Changing an antibody against a CsgD family regulator

The target is a DNA-binding CsgD family transcriptional regulator from Rhizobiaceae.

Target sequence: MSIADPRFARHRTLAPPDLSPIQLRCLSLAAEGKTADQIVIETDLPLVRVSCALRQAIEKLGTRNITAAISRAALLRLI

Starting antibody Fv, with its heavy (H:) and light (L:) chains each numbered sequentially: VH: QVQLQQSAAELARPGASVKMSCKASGYTFTNSTMHWVKQRPGQGLEWIGYIIIRFDLVEYNQNFKDKTTLTADKSSSTAYMQLNSLTSEDSAVYYCARFRLRTDNYYWGQGTLVTVSA VL: DIVLTQSPASLAVSLGQRATISCRASESVKVSSYNYLNWFQQTPGQPPKLLIYGATNLKSGVPARFSGSGSGTDFSLNIHPMEEDDTAMYFCQQGVVLPFTFGGGTKLEIK

Co-folded model of the target and the binder:
């Protein structure tokens, strides 16, 4: 974790995004290259919960898509 | 082989509570979601809700939110459903089930008959 | 809630003939290219058994005389040729939104 992160410098709540356990689990599986369909099968979660979790993770990380969210989460060492 | 073994039939009086169990084997219980379904004679099938075991997170059908409590014990691979304030409308067979959406892997317990009589 | 309306409620079919059961959803059960519509068979005293998933996919081990068709809101289960073992209740089920819901069922029997 870098103390030079601009989000840390502006707001305490922005420095470490607070992903829920479901959001972190789904994002981690997506980072392994798994599609939403594969995540459903592996986690036994309904698609609506997987889709919602990934969308919320993208939003909390402040990124435009899942690929960017995975990159940012890896840089922040969340995954 | 996946098995969902449900507890024995229950005979209860109006106003009482019953708690039934569903013991899972043949798969990793903690990575699964357990569904519960009610079947009254002549009324078909009603989805009650599910519990996402890893997160201890429950989603209820609104019709059952005040009637039921879903819990699980990870150490014994057992899911539980409690029915409260029983009436004759609660007399039914109750199934636990694992629904692996987008696959052909659907597993049901054998059912627990609940009979509510005065 | 998505209401699934099955028709007919009861159906009698001669051995060897075709049985067709309809399921209509009040809202689409399709997301992207996948229909979250399943068909179950239930014989008396037994739990339901999956026949068809994703509207058209036959579960492994289910005889090829069972088939599913439809997309979005209108679905059919077809049994041809009808055999004695097919006497049962049949339910459609949607898993696209909560609460998950079932059709009212169709009783299928030999004429």
């Amino acid at each position: 974790m870098s103390i030079a992160d601009p989000r840390f410098a502006r707001h305490r709540t922005l420095a470490p995004p607070d992903l829920s356990p479901i959001q972190l689990r789904c994002l981690s599986l997506a980072a392994e290259g798994k599609t939403a369909d594969q995540i459903v099968i592996e986690t036994d979660l309904p698609l609506v919960r997987v889709s919602c979790a990934l969308r919320q993770a993208i939003e909390k990380l402040g990124t435009r898509n899942i690929t960017a969210a995975i990159s940012r989460a890896a840089l922040l060492r969340l995954i | 082989q996946v098995q969902l073994q449900q507890s024995a039939a229950e005979l209860a009086r109006p106003g009482a509570s019953v708690k039934m169990s569903c013991k899972a084997s043949g798969y990793t219980f903690t990575n699964s979601t357990m569904h519960w379904v009610k079947q009254r004679p002549g009324q078909g099938l009603e989805w009650i809700g599910y519990i996402i075991i890893r997160f201890d997170l429950v989603e209820y059908n609104q019709n059952f939110k005040d009637k039921t409590t879903l819990t699980a014990d990870k150490s014994s691979s057992t899911a539980y459903m409690q029915l409260n304030s029983l009436t004759s409308e609660d007399s039914a067979v109750y199934y636990c089930a694992r629904f692996r959406l987008r696959t052909d892997n659907y597993y049901w317990g054998q059912g627990t008959l609940v009979t509510v009589s005065a | 809630d998505i209401v699934l309306t099955q028709s007919p409620a009861s159906l009698a079919v001669s051995l060897g003939q075709r049985a067709t059961i309809s399921c209509r959803a009040s809202e689409s059960v399709k997301v992207s290219s996948y229909n979250y519509l399943n068909w179950f068979q239930q014989t008396p005293g037994q739990p339901p058994k999956l026949l068809i998933y994703g509207a058209t996919n036959l579960k492994s081990g289910v005889p090829a005389r069972f088939s599913g068709s439809g997309s979005g809101t209108d679905f059919s289960l077809n049994i041809h040729p009808m055999e004695e073992d097919d006497t049962a209740m049949y339910f459609c089920q949607q898993g696209v939104v909560l609460p998950f819901t079932f059709g009212g069922g169709t009783k299928l029997e030999i004429k």

The structures here are computed, so every effect on binding is a prediction rather than a measurement.

Q: H:Ile52 rests against target Leu45. Can the H:Ile52Leu variant out-bind the starting design in the predictions?

A: No, it is predicted to fall short, and the change is dropped. The variant has no reliable pose. Leucine is as hydrophobic as isoleucine but branches farther from the backbone, so shape may be the problem.

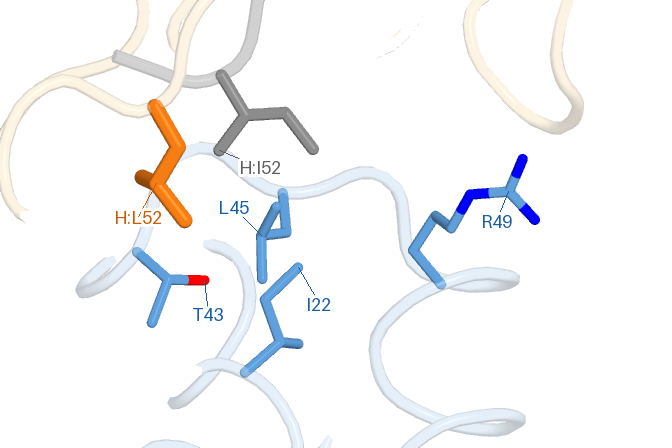
H:Ile52Leu, with the old side chain in gray, the new one in orange, and target Ile22, Thr43, Leu45 and Arg49 in blue. Here and below, any dashes link polar atoms that lie close in one sampled model; the discussion ignores those that don't recur across predictions.

Q: This step combines H:Phe55Tyr, H:Leu57Tyr and H:Thr103Val. H:Phe55 lies against target Pro21, Ile22 and Arg25, H:Leu57 grazes target Ile22 and Arg49, and H:Thr103 meets target Ile41. Would a colleague be right to expect poorer binding?

A: Yes, predicted binding is far poorer, and nothing is kept. With no dependable pose and several changes at once, the blame cannot be assigned.

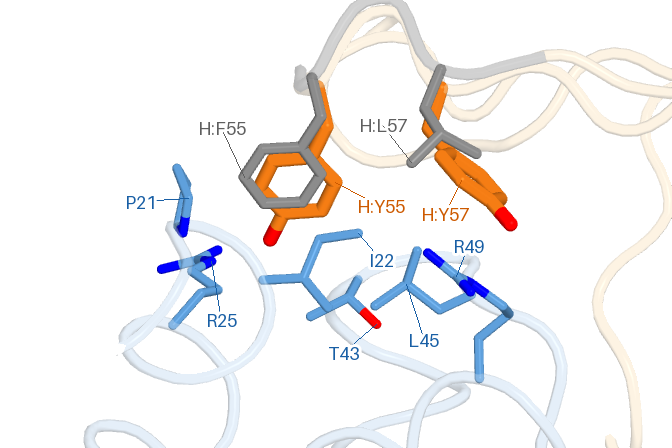
H:Phe55Tyr and H:Leu57Tyr laid onto the earlier pose, near target Pro21, Ile22, Arg25 and Arg49.

Q: H:Leu101 sits against target Pro46. Does H:Leu101Pro make the antibody a less effective binder in the model?

A: No, it is predicted to be about equally effective, and leucine stays. The proline touches target Val40 instead, plausibly trading one nonpolar contact for another.

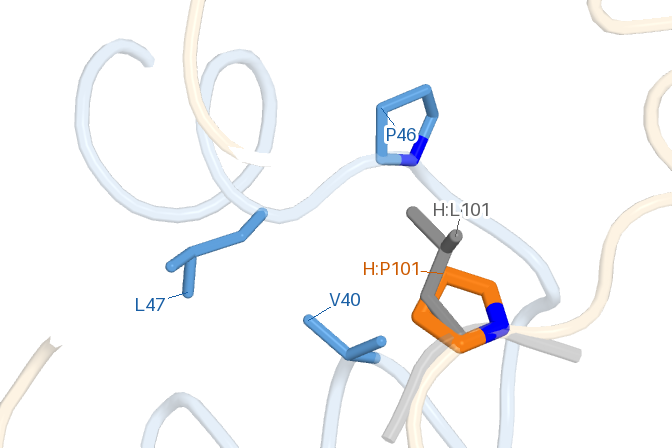
H:Leu101Pro beside target Val40, Pro46 and Leu47.

Q: H:Phe55Met replaces the ring that covers target Pro21, Ile22 and Arg25. True or false: the variant is predicted to outperform the best design so far.

A: False, it is predicted to underperform and is set aside. Its placement is uncertain, but flexible methionine may cover this helical patch less well than a flat, rigid ring.

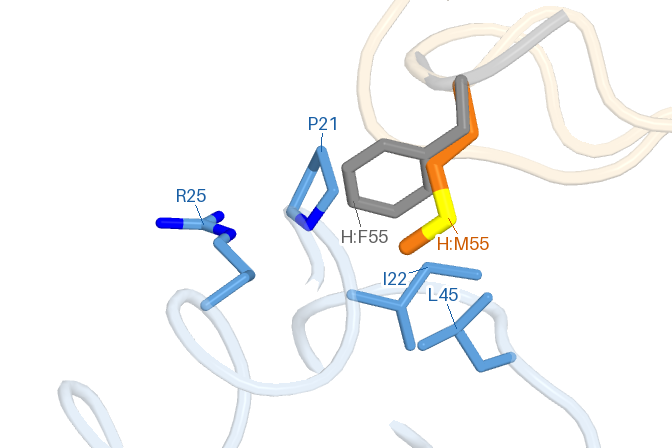
H:Phe55Met laid onto the earlier pose, with target Pro21, Ile22, Arg25 and Leu45.

Q: H:Asn31 skims target Glu42, Thr43 and Asp44, H:Ser32 touches target Asp44, and L:Phe100 leans on target Pro46. Do H:Asn31Leu, H:Ser32Ala and L:Phe100Leu together compromise predicted recognition?

A: Yes, modelled recognition suffers, and the set is discarded. No clear pose emerges. Removing polar groups near acidic residues could matter, as could losing the ring beside the proline, but this step cannot separate them.

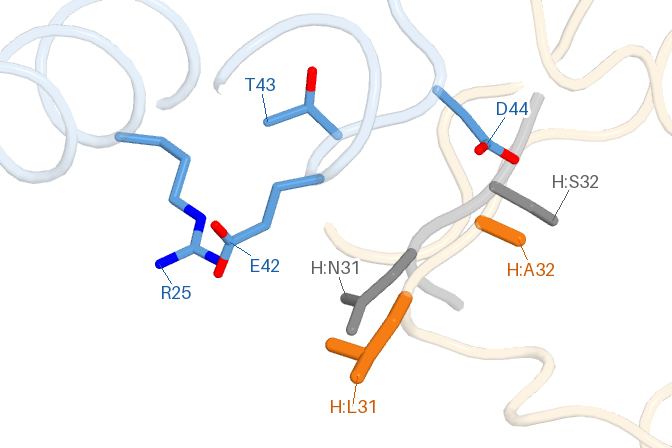
H:Asn31Leu and H:Ser32Ala with target Arg25, Glu42, Thr43 and Asp44.

Q: H:Thr33 nestles against target Asp44, with hydrogen bonds involving the backbone of each residue. Can H:Thr33Lys out-bind the best design so far in the model?

A: No, its predicted binding falls short, so threonine stays. A positive charge near aspartate sounds attractive, yet the variant cannot be placed with confidence. Lysine may be too long for such close quarters.

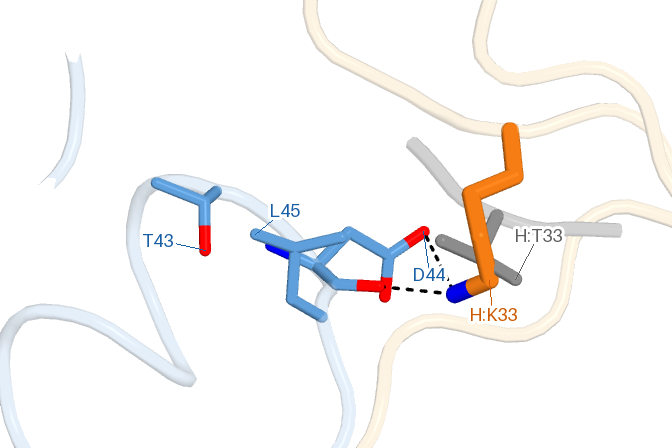
H:Thr33Lys beside target Thr43, Asp44 and Leu45.

Q: H:Ser32 contacts target Asp44, H:Phe55 covers target Pro21, Ile22 and Arg25, and L:Val96 just reaches target Val48. A colleague expects poorer binding from H:Ser32Gly, H:Phe55Tyr and L:Val96Tyr together. Does the prediction agree?

A: Yes, computed binding is much poorer, with no trustworthy pose, and the changes are dropped. Both large losses so far include H:Phe55Tyr, which makes its added hydroxyl a suspect, though neither step isolates it.

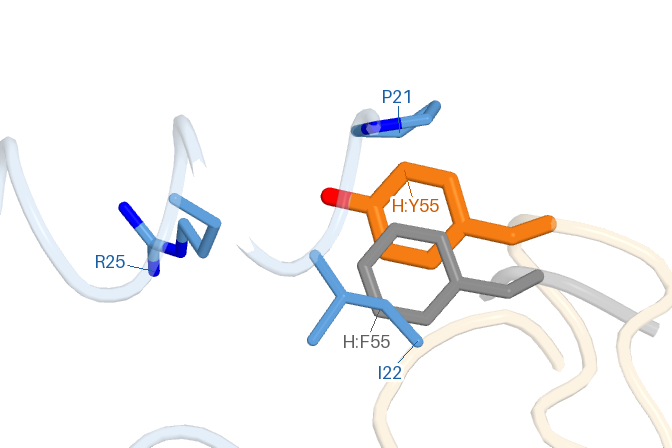
H:Phe55Tyr with target Pro21, Ile22 and Arg25.

Q: H:Asn31 only brushes target Glu42, Thr43 and Asp44. Does H:Asn31Ser make the modelled binder less effective?

A: No, predicted binding is about equal, and asparagine stays. Serine makes no lasting contact, and the pose shifts. H:Thr33 exchanges its backbone-mediated bonds for different hydrogen bonding to target Asp44, H:Tyr50 moves from target Pro46 to Asp44, and H:Ile52 picks up target Thr43. These gains and losses may cancel.

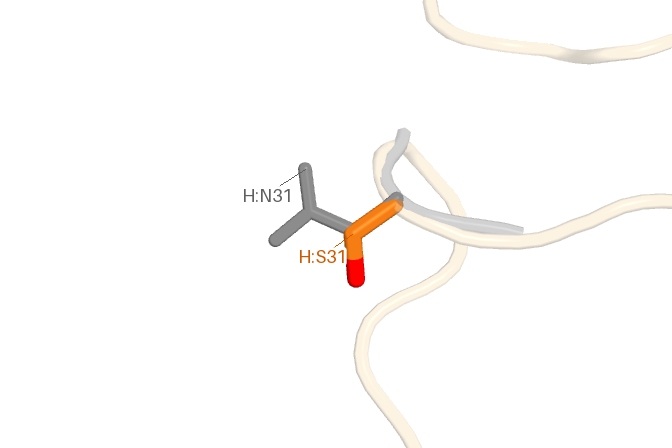
H:Asn31Ser, with the old binder laid onto the new pose.

Q: H:Arg54 presses against target Arg25, bringing positive charges together. True or false: H:Arg54Gly is predicted to outperform the best design so far.

A: False, they roughly tie in predicted binding, and arginine remains. Glycine has no stable contact with the target, so relief from repulsion may be offset by lost packing.

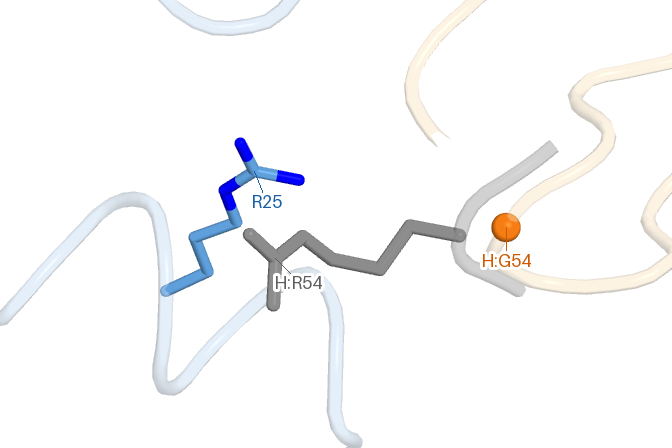
H:Arg54Gly near target Arg25.

Q: L:Phe100 rests on target Pro46. Does L:Phe100Tyr compromise modelled recognition?

A: No, predicted recognition improves greatly, making this the best design so far. Tyrosine itself only grazes target Pro46, but H:Ile52 now meets that proline and H:Leu101 gains target Val40 and Leu47. H:Arg100 loses its salt bridge to target Asp44. The benefit may come indirectly, through snugger nonpolar packing nearby.

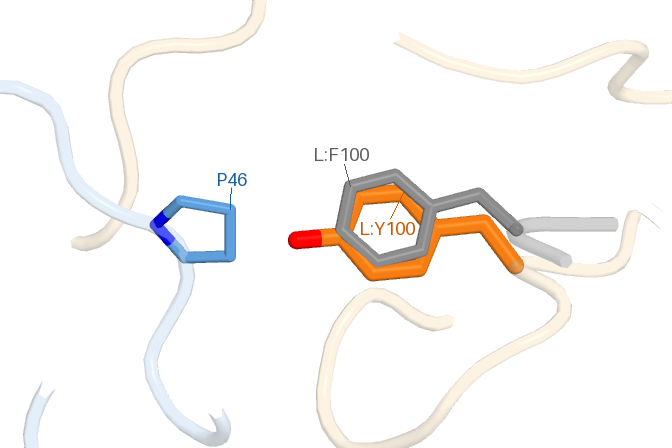
L:Phe100Tyr beside target Pro46.

Q: H:Ile52 now touches target Leu45, Pro46 and Arg49. Can H:Ile52Ser out-bind the best design so far in the predictions?

A: Yes, it is predicted to bind better, and the change is carried forward. Serine hardly reaches target Leu45, but H:Thr33 gains packing with target Asp44, H:Phe55 with target Thr43, and L:Leu98 with target Pro46. Target Asp44 loses its salt bridge with H:Arg98 and its packing with H:Arg100. Since leucine hurt here earlier, a smaller side chain may let its neighbours settle closer.

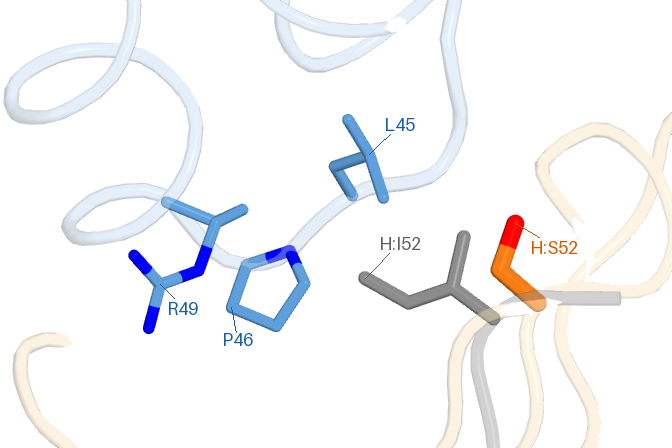
H:Ile52Ser with target Leu45, Pro46 and Arg49.

Q: H:Leu101 contacts target Val40, Pro46 and Leu47, while L:Val31 and L:Tyr36 both touch target Leu47. Is a colleague right to expect weaker binding from H:Leu101Asp, L:Val31Ala and L:Tyr36Trp together?

A: No, predicted binding is stronger, and all three are kept. The aspartate and alanine make only glancing contact, whereas L:Trp36 spreads across target Asp37, Val40 and Leu47, and L:Tyr100 settles onto target Pro46. The larger ring may use room that the other changes free up, but none can be credited alone.

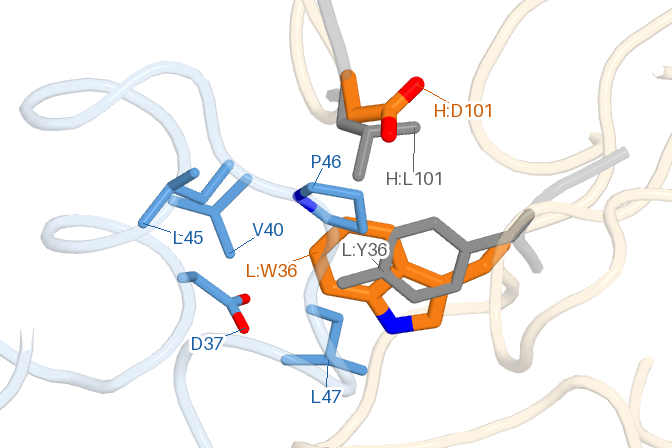
H:Leu101Asp and L:Tyr36Trp with target Asp37, Val40, Pro46 and Leu47.

Q: H:Tyr50 lies against target Pro46. Does H:Tyr50Phe leave the binder less effective in the model?

A: No, it is predicted to work about as well, and tyrosine stays. Phenylalanine keeps the proline contact, while target Arg49 trades H:Leu57 for H:Glu59 and L:Leu98 as packing partners. The ring seems to matter more than its hydroxyl.

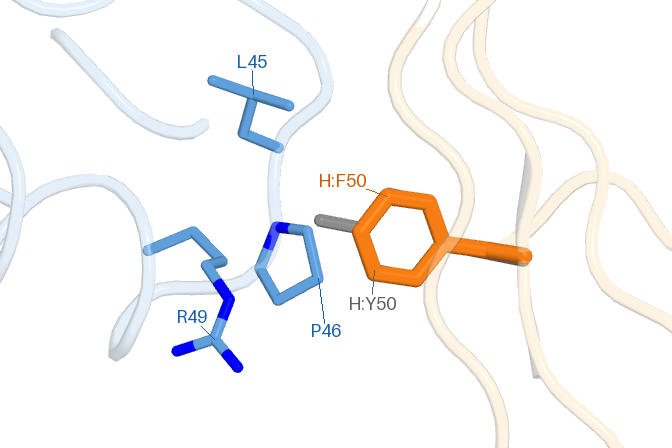
H:Tyr50Phe with target Leu45, Pro46 and Arg49.

Q: L:Leu98 touches target Pro46 and Val48. True or false: L:Leu98Trp is predicted to outperform the best design so far.

A: False, it is predicted to underperform by a wide margin and is rejected. Tryptophan meets target Leu45, Pro46 and Arg49 in a shifted pose. H:Thr33 swaps its backbone-mediated bonds for other hydrogen bonding to target Asp44, and H:Tyr50 leaves target Pro46 for Thr43 and Asp44. Bulk may force the move, but a similar rearrangement was tolerated with H:Asn31Ser, so these contacts do not fully explain the loss.

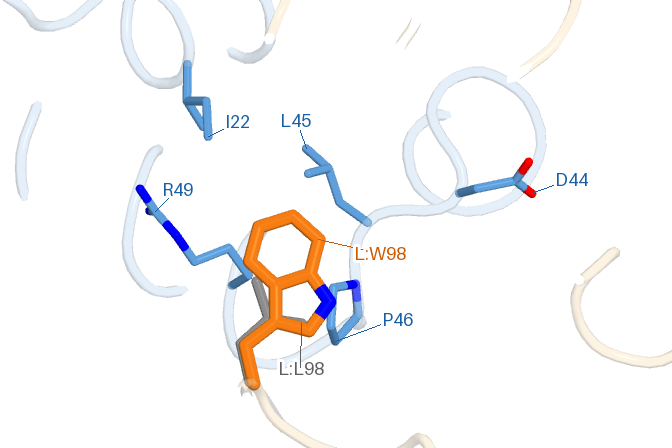
L:Leu98Trp, with the old binder laid onto the new pose, near target Asp44, Leu45, Pro46 and Arg49.

Q: H:Leu57 sits against target Ile22 and Arg49. Does H:Leu57Glu compromise predicted recognition?

A: No, modelled recognition is essentially unaffected, and leucine stays. Glutamate preserves that packing and adds a salt bridge to target Arg49. The cost of stripping water from the charges may cancel their attraction.

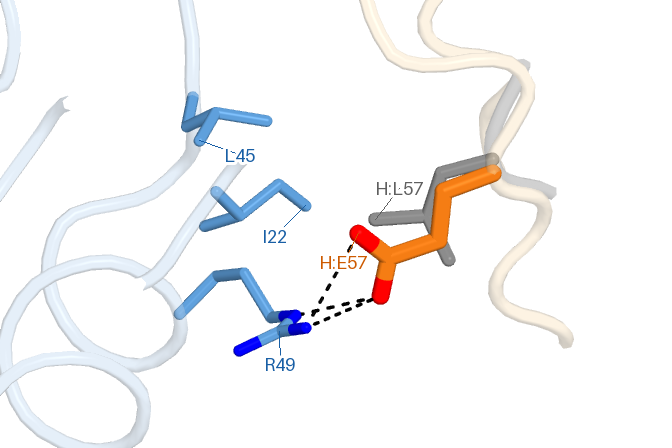
H:Leu57Glu with target Ile22, Leu45 and Arg49.

The best design overall carries H:Ile52Ser, H:Leu101Asp, L:Val31Ala, L:Tyr36Trp and L:Phe100Tyr. It is predicted to bind far better than the start, with a confidently modelled interface.

Final sequence: VH: QVQLQQSAAELARPGASVKMSCKASGYTFTNSTMHWVKQRPGQGLEWIGYISIRFDLVEYNQNFKDKTTLTADKSSSTAYMQLNSLTSEDSAVYYCARFRDRTDNYYWGQGTLVTVSA VL: DIVLTQSPASLAVSLGQRATISCRASESVKASSYNWLNWFQQTPGQPPKLLIYGATNLKSGVPARFSGSGSGTDFSLNIHPMEEDDTAMYFCQQGVVLPYTFGGGTKLEIK

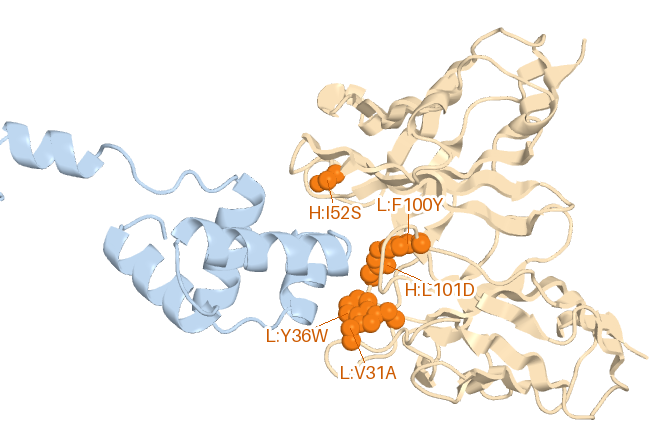
The final complex, with the target in pale blue, the binder in pale orange and the changed side chains as orange spheres.

The predictions favor a binder that surrounds the target's Asp44 to Pro46 loop. Target Pro46 suits rings at H:50 and L:100, with either tyrosine or phenylalanine at the first and tyrosine preferred at the second, alongside the moderately sized L:Leu98. Target Asp44 pairs with the short, hydrogen-bonding H:Thr33 and, in the final model, the positive H:Arg100.

On the flanking helices, the predictions favor H:Phe55 against target Ile22 and Arg25, and the broad L:Trp36 over target Asp37, Val40 and Leu47, at least together with H:Asp101 and L:Ala31. H:Arg102 supplies a salt bridge to target Asp37 and joins H:Thr103 against target Ile41. A small serine is favored at H:52.

The models argue against leucine at H:52, lysine at H:33, tryptophan at L:98, and methionine or possibly tyrosine at H:55. Removing the like charge at H:54 or adding a salt bridge at H:57 brings no clear predicted gain.